Side-chain recognition between a nanobody and Gyeongsanvirus internal virion protein A

The starting design is a nanobody (VHH) that lies across strands and loops of its target, internal virion protein A from Gyeongsanvirus. All structures and binding effects described here are computed, not measured.

Target sequence: MNGLPSEMNLLLGFRTSNRLYAVVWGEEIVAVFGIGGVPGVIGFPWMLASPSLSKIRKSFLRECREYVAGMLQEYRHLENYVWAKNEVHIQWLKWLGFEFEPAAPFGINDEPFHRFYRSM

Starting design: QVQLVESGGGLVQPGGSLRLSCAASGFTLRDRYSSWVRQAPGEGFEWVSSIRGKGHTSDGDSAKGRFTTSRDDAKNTLYLQMSNLQPEDTGVYYCATVEMVDGRPLDVSWGQGTQVTVSS

Structure prediction before any mutation:
């Protein structure tokens, strides 16, 4: 089996005060992540991932620490919300150094979400 | 056409109170992640507080215990109730909004700011 590519390819995208990255493994996009917000004040990191991302999980998370550090330098405070039942993403965010508020109802169905955050 | 207009600033004595307003037009504030941001003379921007969704708020260190952020959906207006103001609270206060789609930030809008001066 071919393992992971020797490097994950990232495609830098830009949309008004935003950064967007695609995580490519072989010819497949396995995740898209990014950040937007108010530079110097508050940023909102986000990610959409396919199940295929699990095949390169360690490499991806290792790379993410450097991206999170850069996001903190650019925005100074990072936050967003994660569904409380998304145990995998919660563990990833904790490993990346985010702090969490207790779950509270959000959204149309009042599903439980955690606010996660990290400040410089 | 998207607009944010802050008002309610002024000169107050230490220990005083002010209520800032941010009137939005061209979009619905309930659909945005909205923040109060301030800038003291000669300094960078500082996150004060945020509100999103059904009225969930987050406070920066400078706002905890003294400032309350709220939103009137019928008037499409953000408020910042400030109490026990001190000279270090002097600065220009802005509202900034981030359009969010499924937790992803898209566009950022800023107001022009309103001056708050706390003089001894």
């Amino acid at each position: 089996m071919n393992g992971l590519p020797s490097e994950m390819n990232l495609l830098l995208g830009f949309r008004t005060s935003n950064r967007l990255y695609a995580v490519v493994w072989g010819e497949e996009i396995v995740a898209v992540f990014g950040i937007g917000g108010v530079p110097g004040v508050i940023g909102f990191p986000w990610m959409l991932a396919s199940p295929s991302l699990s095949k390169i999980r360690k490499s991806f998370l290792r790379e993410c620490r450097e991206y999170v550090a850069g996001m903190l330098q650019e925005y100074r405070h990072l936050e967003n919300y994660v569904w409380a039942k998304n145990e995998v993403h919660i563990q990833w965010l904790k490993w990346l150094g985010f702090e969490f508020e207790p779950a509270a109802p959000f959204g149309i169905n009042d599903e439980p979400f955690h606010r996660f955050y990290r400040s410089m | 056409q998207v607009q944010l207009v802050e008002s309610g600033g002024g000169l107050v004595q230490p220990g005083g109170s002010l209520r800032l307003s941010c009137a939005a037009s061209g979009f619905t504030l309930r659909d945005r992640y909205s923040s109060w941001v301030r800038q003291a003379p000669g300094e960078g921007f500082e996150w004060v507080s945020s509100i999103r969704g059904k009225g969930h708020t987050s406070d920066g260190d400078s706002a905890k215990g003294r400032f309350t952020t709220s939103r009137d959906d019928a008037k499409n207006t953000l408020y910042l109730q400030m109490s026990n103001l001190q000279p270090e609270d002097t600065g220009v206060y802005y509202c900034a909004t981030v359009e969010m789609v499924d937790g992803r930030p898209l566009d950022v809008s800023w107001g022009q700011g309103t001056q708050v001066t706390v003089s001894s």

Numbering is sequential along each chain and follows no antibody scheme. The binder's CDR3 sets V98, M100 and P105 against target F44, R104 against W46, and V108 against G37 and V38, while its backbone hydrogen-bonds to target N18 and N80. Y33 of CDR1 meets target F44 and E79, and CDR2 reaches target Y81, P105, D110 and R115. From the framework, V37, F45 and W47 gather around target V41, and W110 rests on target V38. Each variant is made from, and compared with, the working design, meaning the best so far.

The Y33→L/K54→G variant is predicted to associate less readily than the starting design. Leucine lacks the hydroxyl available for Y33's hydrogen bond to target E79, and glycine cannot replace the salt bridge from K54 to target D110. Either loss could matter, but the variant cannot be placed reliably on the target, and both swaps are dropped.

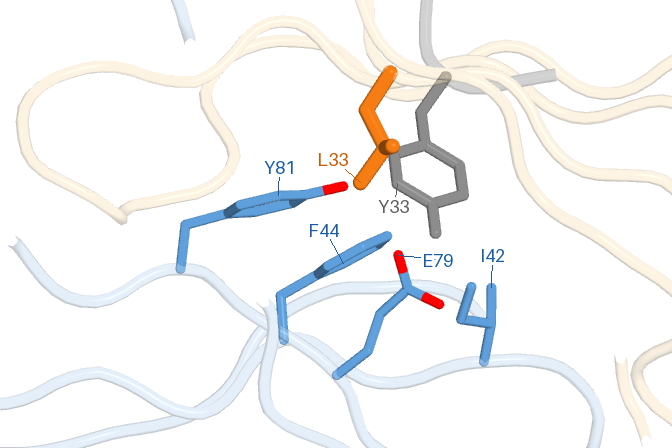
Y33→L beside target I42, F44, E79 and Y81, with the old side chain gray, the new one orange and target residues blue. Here and below, any dashes link polar atoms that lie close in one sampled model; only those that persist from model to model count as bonds in the text.

Where V98→T is made, predicted affinity slips. V98 lies against target F44, while threonine leaves the binding geometry uncertain. The two side chains have nearly the same shape, so the likely cost is a hydroxyl replacing a methyl group beside a nonpolar ring. Valine stays.

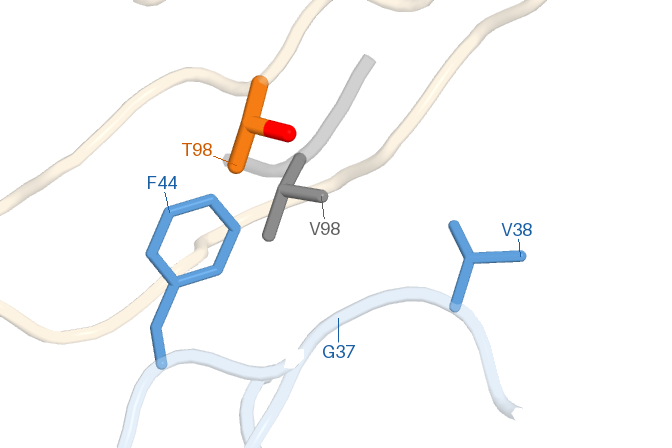
V98→T with target G37, V38 and F44.

The modelled consequence of Y33→F/R104→L is weakened binding. Phenylalanine retains a ring for target F44 but has no hydroxyl for E79, and leucine shortens the side chain that lay on target W46. With no dependable structure for the pair, their effects cannot be separated, and neither is kept.

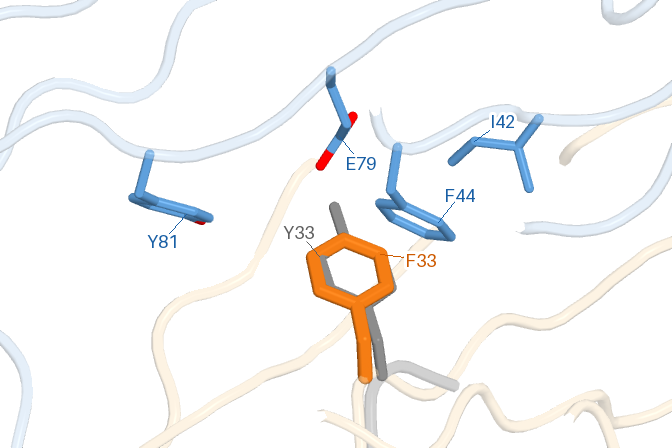
Y33→F with target I42, F44, E79 and Y81.

The Y33→M/S35→R variant is expected to associate far less readily, and is discarded. Methionine gives up the tyrosine's ring and hydroxyl, while a long, charged arginine replaces a serine that only grazes target I42. Crowding near this nonpolar patch is plausible, although the new contacts are unresolved.

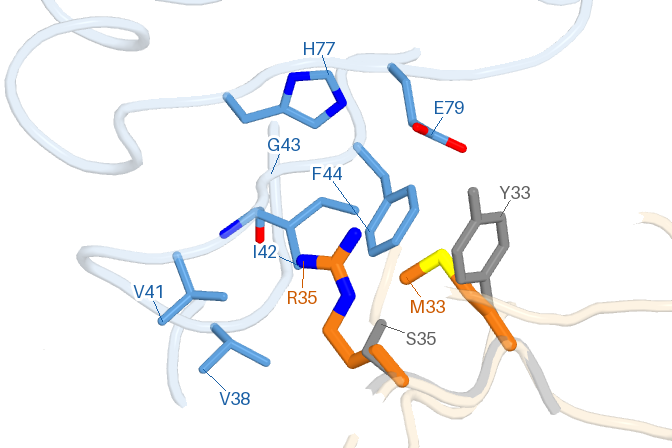
Y33→M/S35→R laid onto the earlier design's pose, with target V38, V41, I42, G43, F44, H77 and E79.

Where L106→E is made, computed affinity is about the same. L106 hydrogen-bonds to target N18 through its backbone, and glutamate merely brushes that residue. Tolerance of so different a side chain suggests that leucine's own contributes little here. The starting design remains the working design.

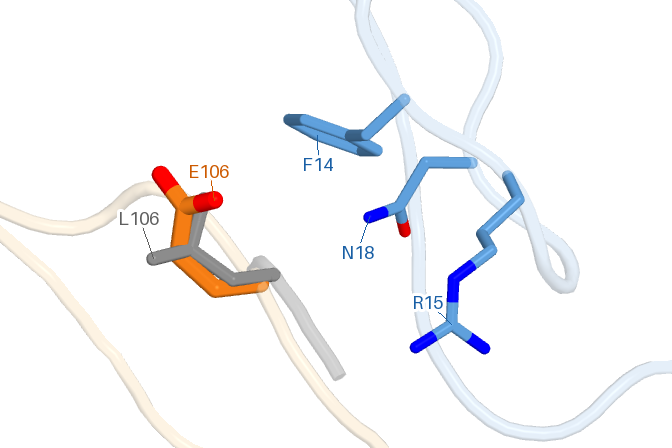
L106→E with target F14, R15 and N18.

The predicted result of P105→L/D107→K is greatly weakened binding. Binder P105 fits against target G36, F44 and W46 and makes a backbone hydrogen bond to N18, whereas D107 only skirts target R15 and T16. No reliable complex emerges, and the pair is dropped. Losing proline may loosen the loop, and lysine may be repelled by target R15.

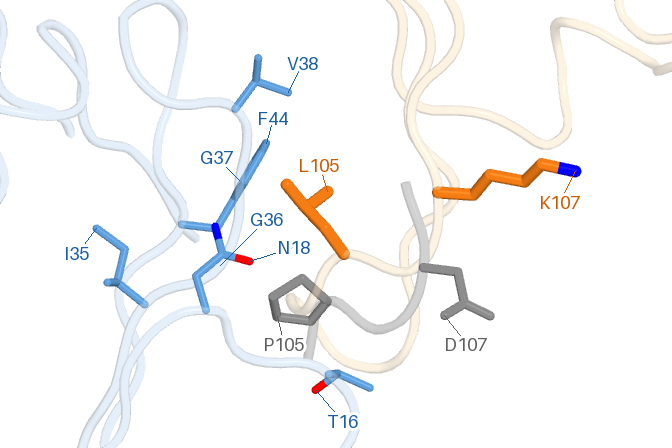
P105→L/D107→K with target T16, N18, I35, G36, G37, V38 and F44.

The M100→Q/G103→H variant is computed to associate far less readily, and is set aside. Glutamine puts a polar amide where methionine covers target F44. Histidine adds bulk where the glycine backbone bonds to target N80, perhaps disturbing the loop's turn. Both readings are tentative, since the variant's placement is uncertain.

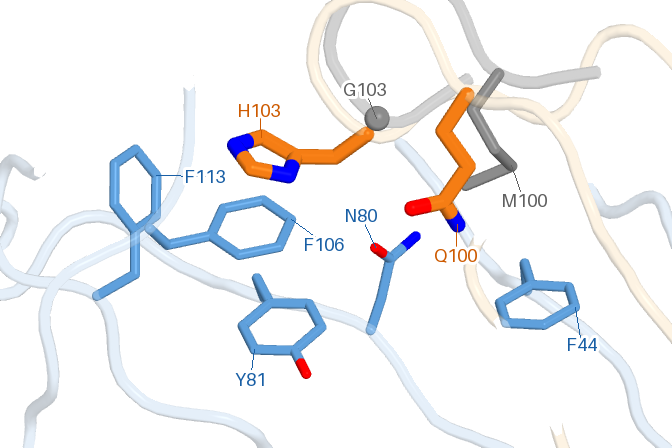
M100→Q/G103→H with target F44, N80, Y81, F106 and F113.

Where R52→Y/V108→T is made, predicted affinity climbs. R52 lay on target Y81, and tyrosine spans both Y81 and F106, adding a ring to an aromatic patch. Threonine exchanges valine's packing on target G37 and V38 for a hydrogen bond to the G37 backbone, with little change in size. Either swap may supply the gain, and both enter the working design.

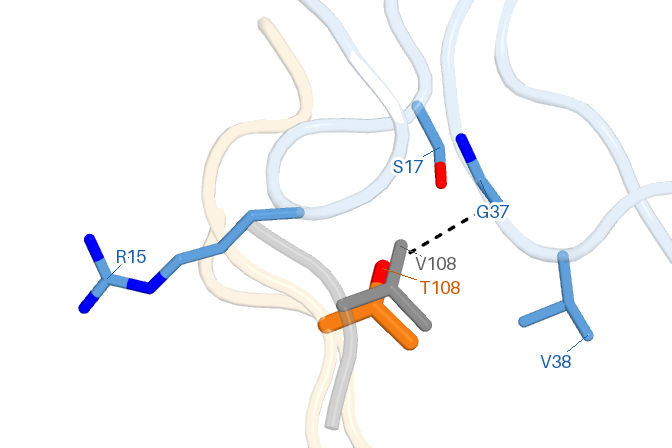
V108→T with target R15, S17, G37 and V38.

The expected consequence of G53→I/D107→Y is much weaker binding. In the working design, D107 now forms a salt bridge with target R15, which neutral tyrosine cannot maintain. G53 lies at the fringe of target F106, where a branched side chain might strain CDR2. The new arrangement is undetermined, and neither swap survives.

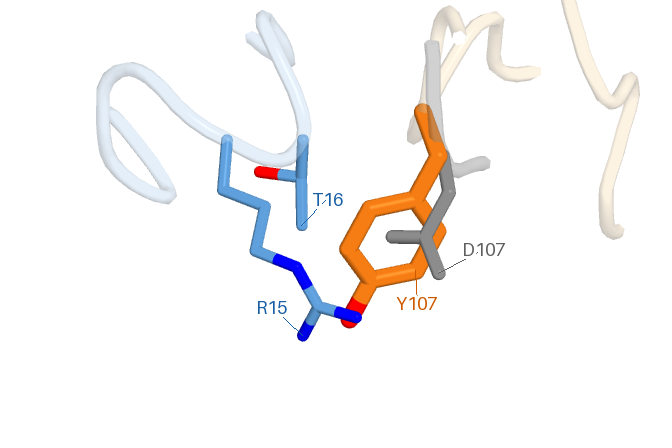
D107→Y laid onto the earlier design's pose, with target R15 and T16.

The Y52→L/R104→K variant is predicted to associate far less readily. Leucine removes the ring that joins target Y81 and F106. Lysine preserves the charge of R104 but lacks the flat guanidinium group that suits a ring such as target W46. Flat surfaces may matter at either site, though no trustworthy structure confirms this. Y52 and R104 stay.

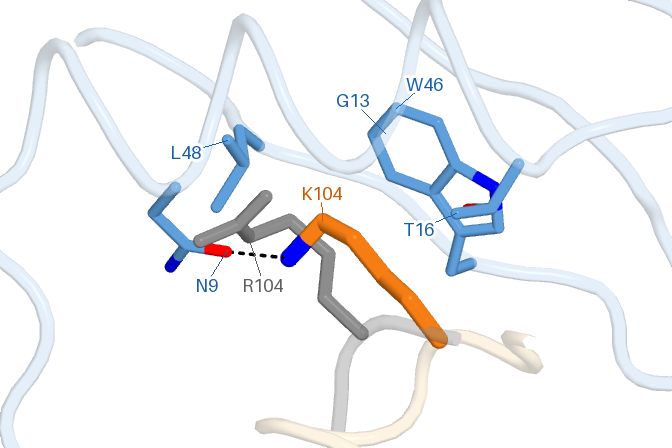
R104→K with target N9, G13, T16, W46 and L48.

Where H56→N/L106→M is made, modelled affinity climbs sharply. Asparagine keeps histidine's hydrogen bond to the backbone of target P105 and leans on target Y81 in place of F106. L106 by now only brushes target T16 and N18, and methionine likewise grazes N18. These modest shifts do not explain so large a gain. Both swaps are carried forward.

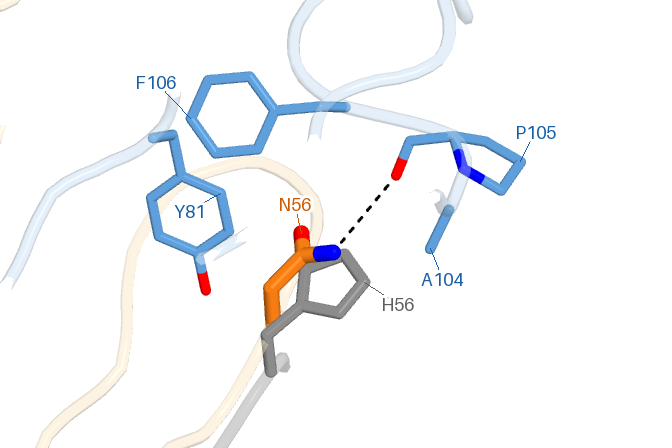
H56→N with target Y81, A104, P105 and F106.

The computed effect of G53→L/A96→P is greatly weakened binding. Leucine finds no stable partner where glycine skimmed target F106. Proline presses on target V38, which alanine scarcely reached, but elsewhere binder Y33 loses a contact it had acquired with target Y81. Restricting the backbone at either position may distort the loops by more than the added packing is worth. The pair is dropped.

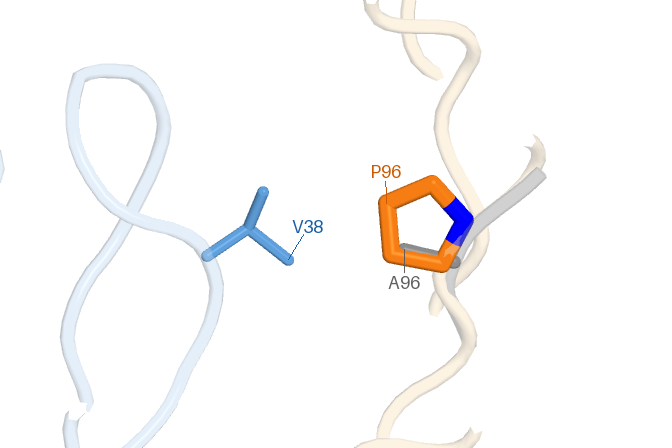
A96→P with target V38, the old binder laid onto the new pose.

The Y33→V variant is predicted to associate more readily, and becomes the working design. Y33 touched target F44, E79 and Y81 and hydrogen-bonded to E79; valine retains only F44. Binder Y52, however, now lies against F44 and E79 and takes over the hydrogen bond. The smaller residue apparently makes room for the other tyrosine. The earlier replacements of Y33 came with other swaps and had no Y52 to fill in, which may account for the difference.

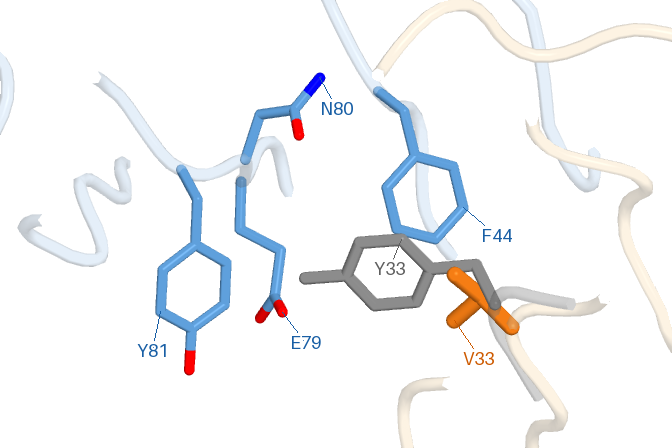
Y33→V with target F44, E79, N80 and Y81.

Where R104→D is made, expected affinity falls steeply. Arginine extends along target W46, and the short, negatively charged aspartate is probably a poor partner for that electron-rich ring, although its position cannot be established. This swap shows the predicted value of R104 in isolation, and arginine stays.

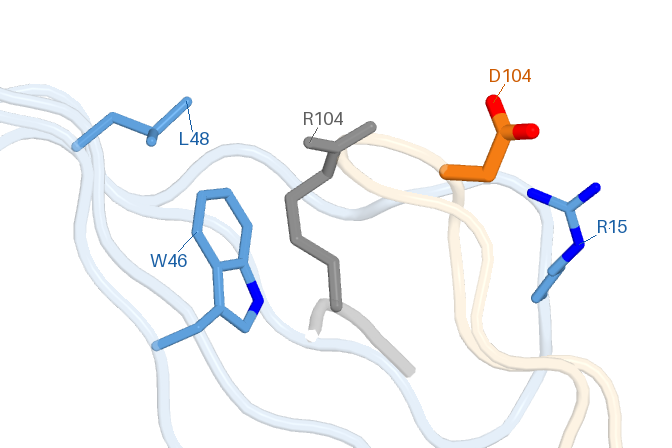
R104→D laid onto the earlier design's pose, with target R15, W46 and L48.

The modelled consequence of N56→P is weakened binding. N56 now rests on target Y81 and F106 while bonding to the backbone of target P105. Proline, which has no hydrogen-bond donor, keeps only a glancing contact with Y81, and binder A96 also loses its packing on target V38. The missing bond and packing probably both count, and asparagine is retained.

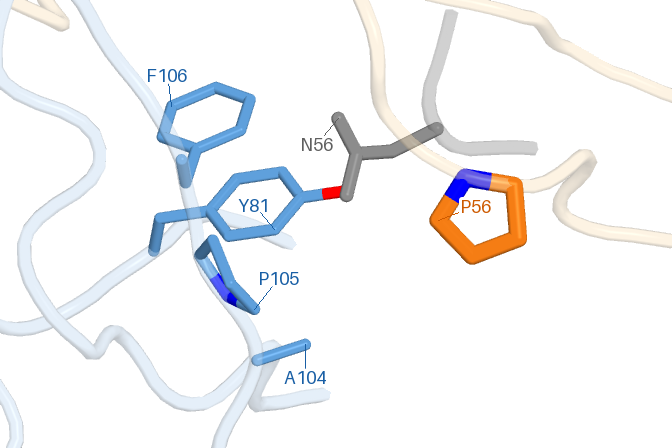
N56→P with target Y81, A104, P105 and F106.

The T108→Q variant is computed to associate far less readily. Threonine hydrogen-bonds to the backbone of target G37, whereas glutamine yields no convincing complex. Glutamine can also donate hydrogen bonds, so length is the likelier problem at a site that accommodates compact valine and threonine. T108 remains.

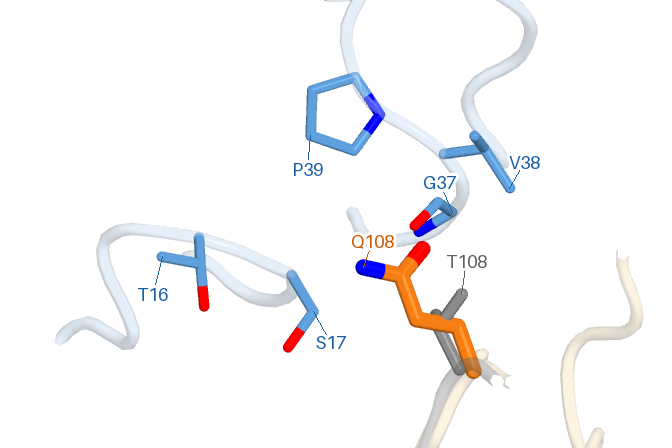
T108→Q with target T16, S17, G37, V38 and P39.

Where S58→Q is made, predicted affinity slips. Serine at this stage bonds to target E79 and lies against R115; glutamine keeps that packing but bonds to R115 instead. Binder N56 gains a hydrogen bond to target Y81, yet loses its packing there and its bond to target P105, while binder Y52 loses its packing on target E79. The longer side chain seems to unsettle its CDR2 neighbors, and serine stays.

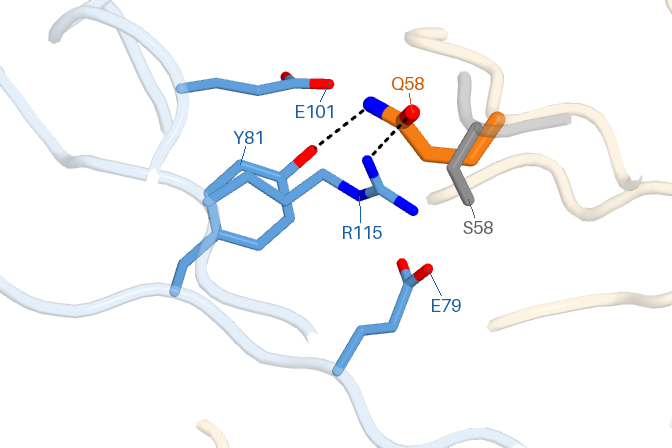
S58→Q with target E79, Y81, E101 and R115.

The best design overall carries Y33→V/R52→Y/H56→N/L106→M/V108→T. It is predicted to bind far better than the starting design, and its interface is modelled with confidence.

Final design: QVQLVESGGGLVQPGGSLRLSCAASGFTLRDRVSSWVRQAPGEGFEWVSSIYGKGNTSDGDSAKGRFTTSRDDAKNTLYLQMSNLQPEDTGVYYCATVEMVDGRPMDTSWGQGTQVTVSS

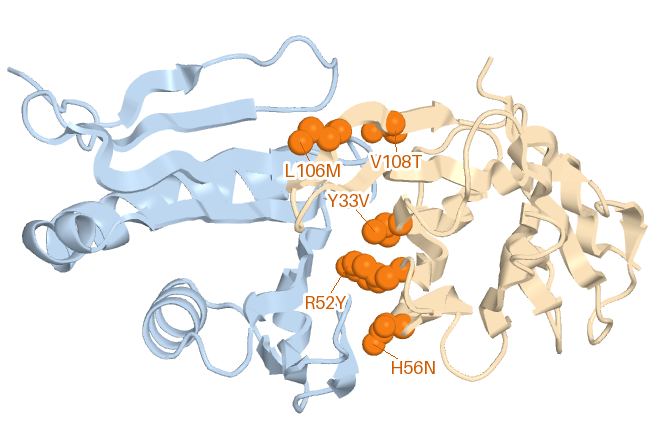
The whole final complex, with the target pale blue, the binder pale orange and side chains that differ from the start as orange spheres.

For this target, the predictions favor nonpolar cover over F44, supplied by binder V33, V98, M100 and P105, together with arginine at binder position 104 against target W46. Framework V37, F45, W47 and W110 cover the target loop bearing V38 and V41, although no variant tests them.

In CDR2, the predictions favor a tyrosine at position 52 that reaches target F44, Y81 and F106 and bonds to E79, with valine at position 33 apparently leaving it room. Compact polar side chains suit the other hydrogen-bonding sites: binder N56 for the backbone of target P105, S58 for target E79, and T108 for the backbone of target G37. Binder K54 pairs with target D110, and M106 ends up against target R15 with a backbone bond to N18, though neither residue's contribution is isolated.

The predictions disfavor a hydroxyl at binder position 98, aspartate at 104, proline at 56, and the longer glutamine at 58 or 108. On the less direct evidence of paired swaps, they also discourage adding bulk at binder S35, G53 or G103, putting proline at 96, and replacing M100, P105 or D107. These preferences can depend on neighboring residues: removing the binder's Y33 is favored here only in a design where another tyrosine takes over its hydrogen bond.